# Minibinder substitutions against a Phycisphaerae death-on-curing family toxin

The target was a type II toxin-antitoxin system death-on-curing family toxin from Phycisphaerae.

Target sequence: MPEIVFLSPEDVIQIHRDQIEKYGGSPEVRDSGLLASAISTPESSFQGEYLHPSLPAMGAAYMFHLIQNHPFIDGNKRTGSMCALIFLNQNWAHLQVTVDQLGEMAFGIARSDLSKDQVIEIFEQHVEPYDSSDD

Starting minibinder: DRRRRFLIELKQAAYIAKILALLLTRDDGDNDDNEARAEEILEFAVSSILKLLLRLRRRRERRRRRRR

Predicted starting complex, target first:
Amino acid sequence: MPEIVFLSPEDVIQIHRDQIEKYGGSPEVRDSGLLASAISTPESSFQGEYLHPSLPAMGAAYMFHLIQNHPFIDGNKRTGSMCALIFLNQNWAHLQVTVDQLGEMAFGIARSDLSKDQVIEIFEQHVEPYDSSDD
Amino acid sequence: DRRRRFLIELKQAAYIAKILALLLTRDDGDNDDNEARAEEILEFAVSSILKLLLRLRRRRERRRRRRR
Repeated sequence: MPEIVFLSPEDVIQIHRDQIEKYGGSPEVRDSGLLASAISTPESSFQGEYLHPSLPAMGAAYMFHLIQNHPFIDGNKRTGSMCALIFLNQNWAHLQVTVDQLGEMAFGIARSDLSKDQVIEIFEQHVEPYDSSDD
Repeated sequence: DRRRRFLIELKQAAYIAKILALLLTRDDGDNDDNEARAEEILEFAVSSILKLLLRLRRRRERRRRRRR
């Protein structure tokens, strides 16, 4: 697997802060431990092997855990969705689903109607690379 | 080439902006001006998200150079 660009905790926190400043809501972190867990899980490894062994699985983990862990008071759906999409973009990929489908996914995660495995499966079926080597 | 890459980033920024607009307006209930609000959010958000994507990519390039 090529070198993966992960989001830093600063990136995630700034994405959330920007959303709250522009569109409203509480900027407070509800649970800093759950926030740290959500940010670190996509890049977690054991003995040099990623626990999420594909780019789509890593993207799904950002979306799922930032929404399901509910680490912020407000903006978890927005932040989780944006972080997943930005992560894929930074690794020259994109999620090929409609806007409505992604929205339903975010609501489904928040309502606990979608499991992590279901979100991973959707990402694995619909993430497409785009050609970054055409110089 | 750079123009092709920029258009890819712009397209992705537009997609993310549409997701943002949907999430911000869908939970407000049935509102007659939701479409107008969504279009206003979309226009502003595309520029903001594009700048974010480009900034993160520049930061990645600087870190890669330091590792060499």

All structures and binding outcomes here are computed predictions, with no affinity measurement behind them.

## Around target K22 and Y23

In round 1, A45D in binder helix 2 ranked worse than the starting design. The alanine had only grazed target Y23, whereas the aspartate hydrogen-bonded to it and formed a salt bridge with target K22. Meanwhile, binder L20 shifted from target Y23 to M82, and binder I49 lost M82. The new polar bonds may not have repaid the cost of desolvating a charge and disturbing nearby packing.

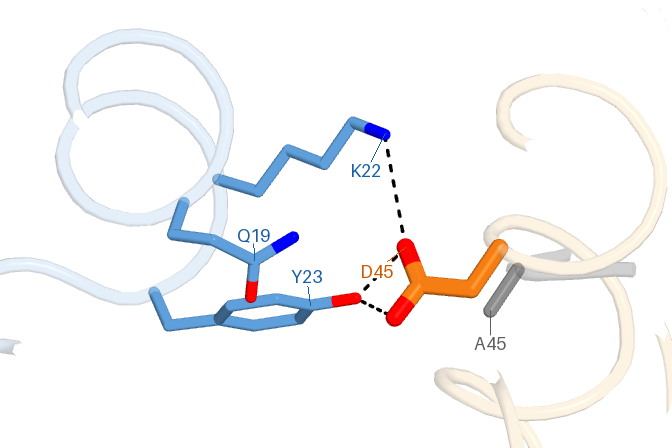
A45D beside target Q19, K22 and Y23, with the old side chain in gray, the new one in orange and target residues in blue. These views use one predicted model apiece and draw its polar contacts as dashes; a bond that most other predictions lack is treated as absent in the text.

Round 2 introduced L24P in binder helix 1, and the design ranked far lower. The leucine had rested against target Y23 and R78, but the proline variant could not be placed reliably on the target. Proline lacks a backbone amide hydrogen and probably distorted the helix.

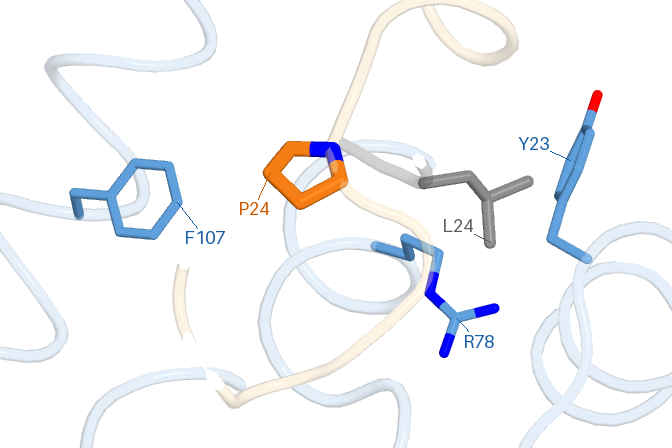
L24P with target Y23, R78 and F107.

## The hydrophobic face of the binder

Y15L/L20V/L53H, in round 3, underperformed the starting design in silico by a wide margin. Binder Y15 had contacted target L85, V99 and L102 and hydrogen-bonded to the V97 backbone. Binder L20 had met target Q19, Y23 and R78, while L53, in helix 2, had met I86 and N89. No dependable binding arrangement emerged, and the loss could not be assigned to any single substitution.

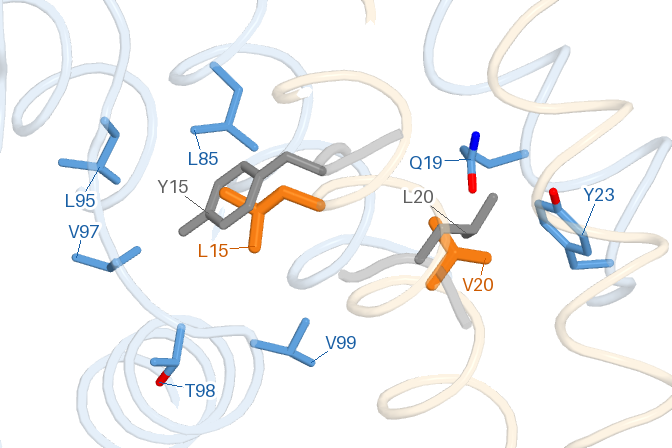
Y15L/L20V near target Q19, Y23, L85, V97 and V99.

In round 4, I16V was predicted to destabilize the complex severely. The isoleucine, in binder helix 1, had lain against target M82 and L85, and with valine the binder's placement became uncertain. Valine is just one carbon smaller, so this hydrophobic patch may demand a close fit.

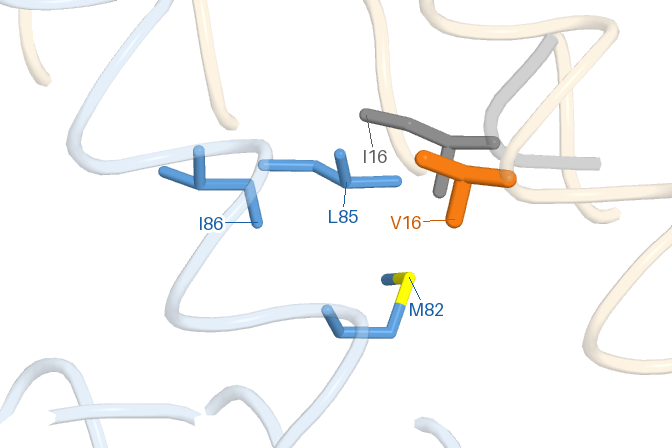
I16V with target M82, L85 and I86.

L53T ranked far worse in round 5. Leucine had covered target I86 and N89, whereas the threonine variant yielded no trustworthy model of the complex. A shorter, polar side chain that is less favorable in a helix was probably a poor match for the nonpolar I86.

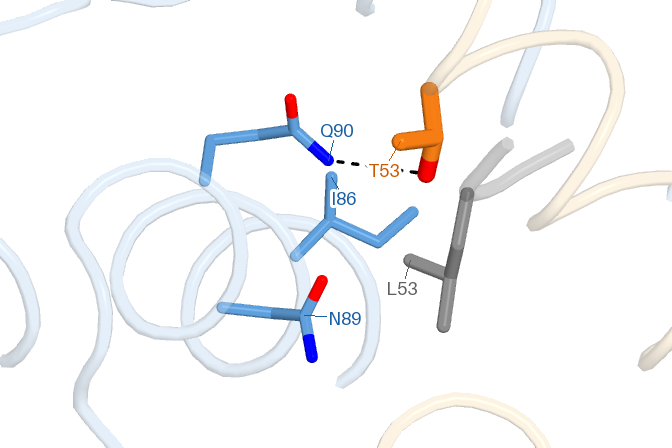
L53T with target I86, N89 and Q90.

Round 6 combined I19Q/L23Q/L53I, which also ranked far below the starting design. Binder I19 had touched target V99 and L102, and binder L23 had touched K77, R78 and F107. The variant's position on the target was unresolved. Placing polar amides against nonpolar surface was a plausible cause, but their effects could not be separated from that of reshaping binder residue 53.

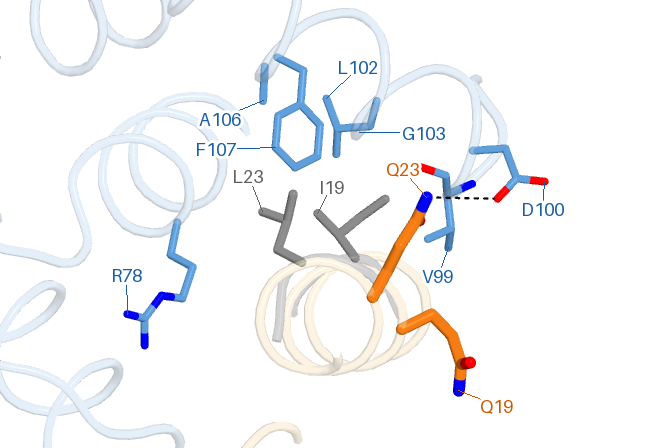
I19Q/L23Q near target R78, V99, L102 and F107.

In round 7, I19V ranked higher and was carried forward as the best design so far. Valine kept the same target partners as isoleucine, V99 and L102, so the contacts did not explain the gain. The smaller hydrophobic side chain may simply have fitted more comfortably.

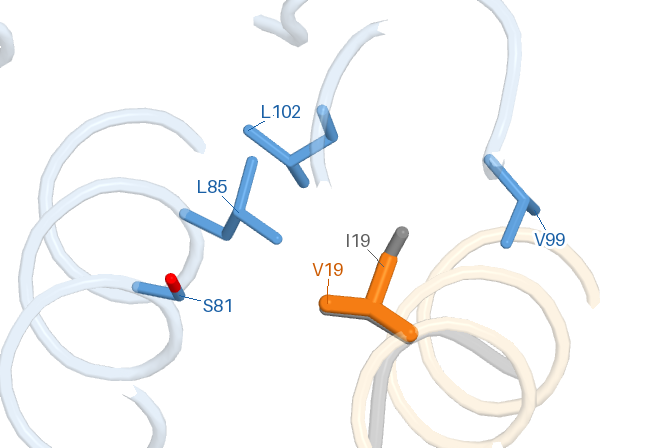
I19V with target S81, L85, V99 and L102.

## Binder helix 1 along target W92 and V99

R5H, made on the I19V design in round 8, left the ranking about the same and was not kept. Near the binder's N terminus, arginine had leaned on target W92 and formed a salt bridge with D135. Histidine retained only W92, while binder Q12 gained a hydrogen bond to target Y130. The salt bridge appeared either dispensable or compensated.

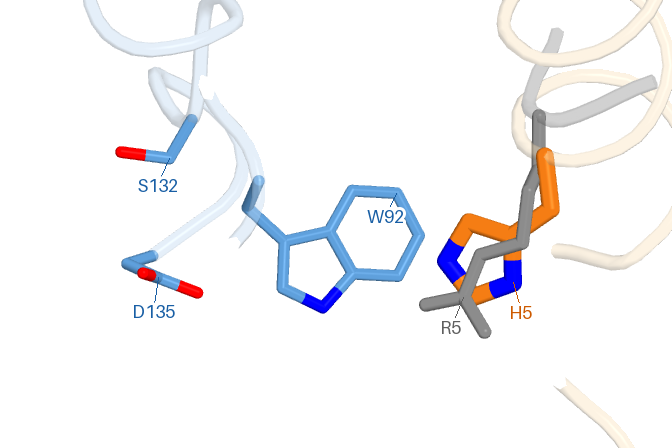
R5H with target W92, S132 and D135.

Round 9 tested Y15V, which ranked far lower than the best design so far. The tyrosine had spanned target L85 and V99 and bonded to the V97 backbone, but no credible bound arrangement was found with valine. A short, branched side chain probably could not fill the space occupied by the ring.

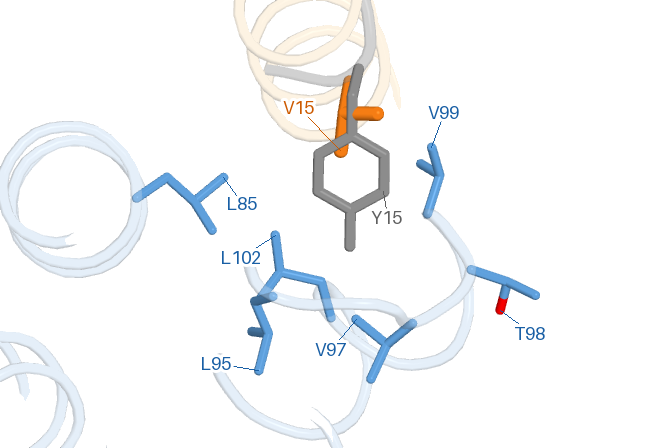
Y15V with target L85, V97, V99 and L102.

In round 10, L22Y performed on a par with the best design so far in silico and was set aside. Leucine had touched only target V99. Tyrosine also reached D100, G103 and F107 and hydrogen-bonded to E104. Elsewhere, binder Q12 bonded to target Y130 and binder L23 met G103. The broader footprint brought no clear predicted benefit.

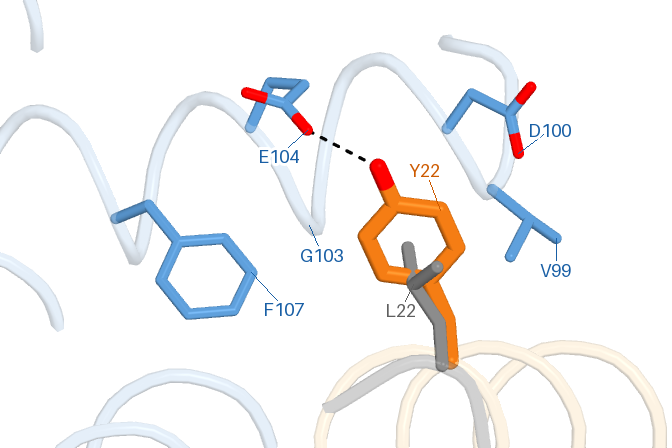
L22Y with target V99, D100, G103, E104 and F107.

## The binder helices at target K22 and Y23

L24Y, in round 11, was predicted to stabilize the complex and joined I19V in the best design so far. The new tyrosine kept the leucine's contact with target Y23 but gave up R78. Binder I41 and A45 gained target K22, and binder L23 gained A106, although binder L20 lost Q19. Aromatic packing against target Y23, or a subtle reseating of both helices, may have accounted for the improvement.

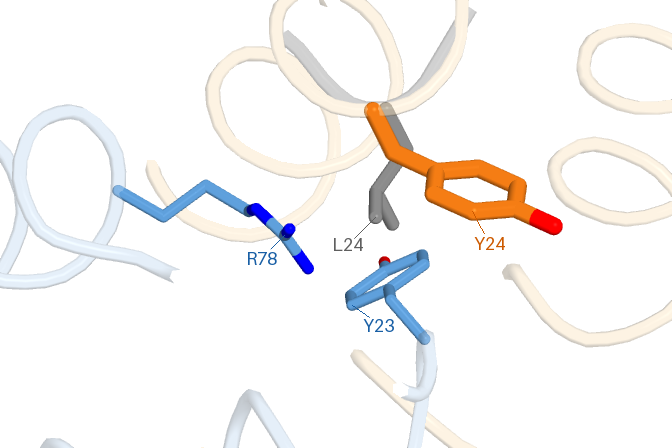
L24Y with target Y23 and R78.

Round 12 placed F44D in binder helix 2, and it ranked worse than the I19V/L24Y design. The phenylalanine's nonpolar contact with target K22 gave way to a salt bridge. Binder Y15 and L20 regained target L102 and Q19, respectively. As with A45D, pairing a charge with this lysine did not pay, perhaps because covering its hydrocarbon stem mattered more.

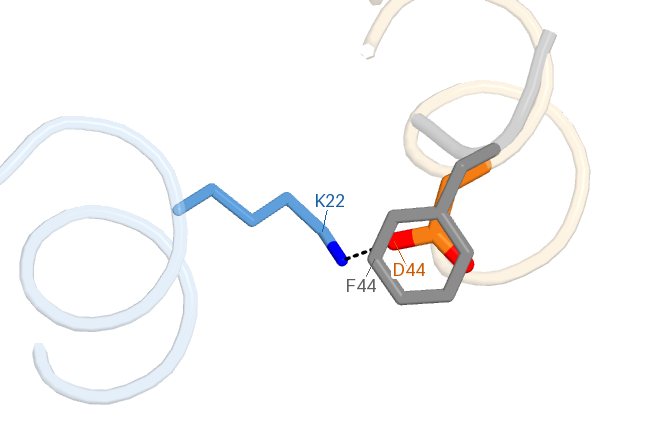
F44D with target K22.

## Across the interface, from target W92 to K77

In round 13, R5D made no clear difference to the ranking and was not adopted. Arginine had contacted target W92, whereas aspartate had no lasting partner, and binder L53 lost target N89. Together with R5H, this charge reversal suggested that binder position 5 contributed little.

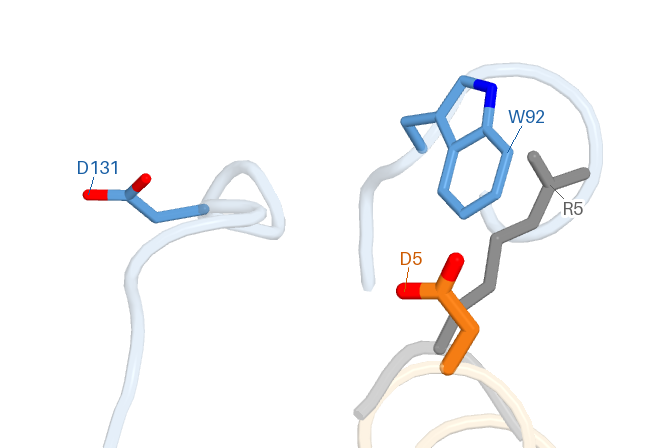
R5D with target W92 and D131.

I16V/A21V/R60K heavily underperformed the best design so far in silico in round 14. Binder V16 reached target M82 and L85, where isoleucine in this background had met only L85. Binder A21 had brushed target Y23, but valine made no persistent contact, and K60 in helix 2 retained the arginine's contact with target V5. Binder I41 and A45 lost target K22, while binder Y15 gained L102. I16V was a likely contributor given round 4, although its own contacts revealed no defect and the other substitutions were not tested alone.

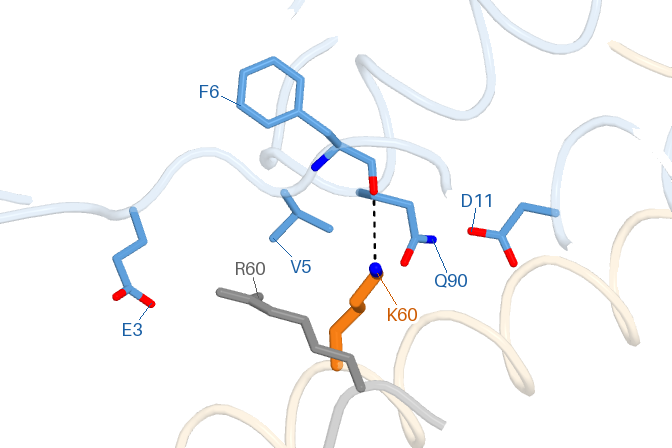
R60K near target E3, V5, D11 and Q90.

Y15F ranked about level with the best design so far in round 15, so tyrosine stayed. Without the hydroxyl, the hydrogen bond to the target V97 backbone disappeared, but the ring still met L85 and V99 and also lay against V97, T98 and L102. Set beside Y15V, this suggested that the large aromatic ring mattered more than the bond.

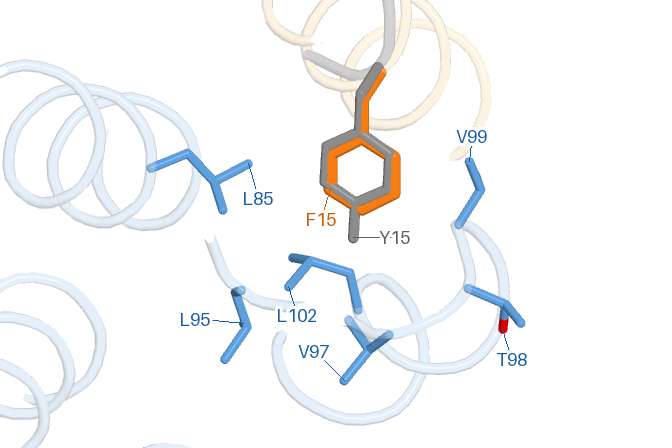
Y15F with target L85, V97, T98, V99 and L102.

In round 16, L23I/D27E/R57T outperformed the I19V/L24Y design in silico and was kept. Binder I23 held target K77, R78 and F107 but lost A106. Binder D27 had formed a salt bridge with target K77, and the longer glutamate paired with both K77 and R78 while touching F107. In helix 2, R57 had hydrogen-bonded to target N89 and the Q90 backbone and contacted W92, whereas threonine only bonded to Q90. Binder R26 also gained a salt bridge with target D100, and binder L53 lost N89. Better charge pairing was a plausible reason for the gain, but no substitution was isolated.

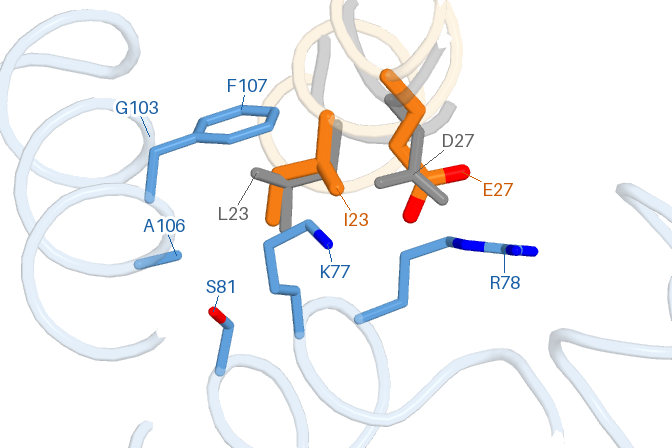
L23I/D27E near target K77, R78, A106 and F107.

## What the target wants from a binder

The best design overall carried I19V/L23I/L24Y/D27E/R57T. It ranked far better than the starting design, and its interface was predicted with confidence.

Final minibinder: DRRRRFLIELKQAAYIAKVLALIYTREDGDNDDNEARAEEILEFAVSSILKLLLRLTRRRERRRRRRR

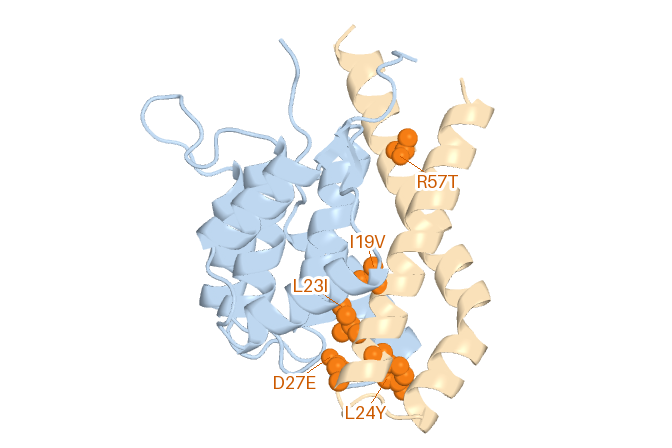
The whole final complex, with the target in pale blue, the binder in pale orange and side chains that differ from the start as orange spheres.

The predictions favored a closely fitted hydrophobic face against target M82, L85, I86, V99 and L102. On the binder, that meant an aromatic ring at position 15, isoleucine at 16, the smaller valine at 19 and leucine at 53. Toward target Y23, tyrosine was preferred at binder position 24, with L20 alongside, while F44 and A45 offered nonpolar cover for target K22.

At target K77, R78 and F107, the best design presented a hydrophobic residue at position 23 and glutamate at 27, though these were supported only as a set with T57. Binder positions 5 and 22 tolerated the alternatives tried.

The predictions argued against proline at binder position 24, valine at 15 or 16, threonine at 53 and aspartate at 44 or 45. Extra contacts or salt bridges alone did not ensure a higher rank, and a conservative substitution could help or hurt depending on where it sat.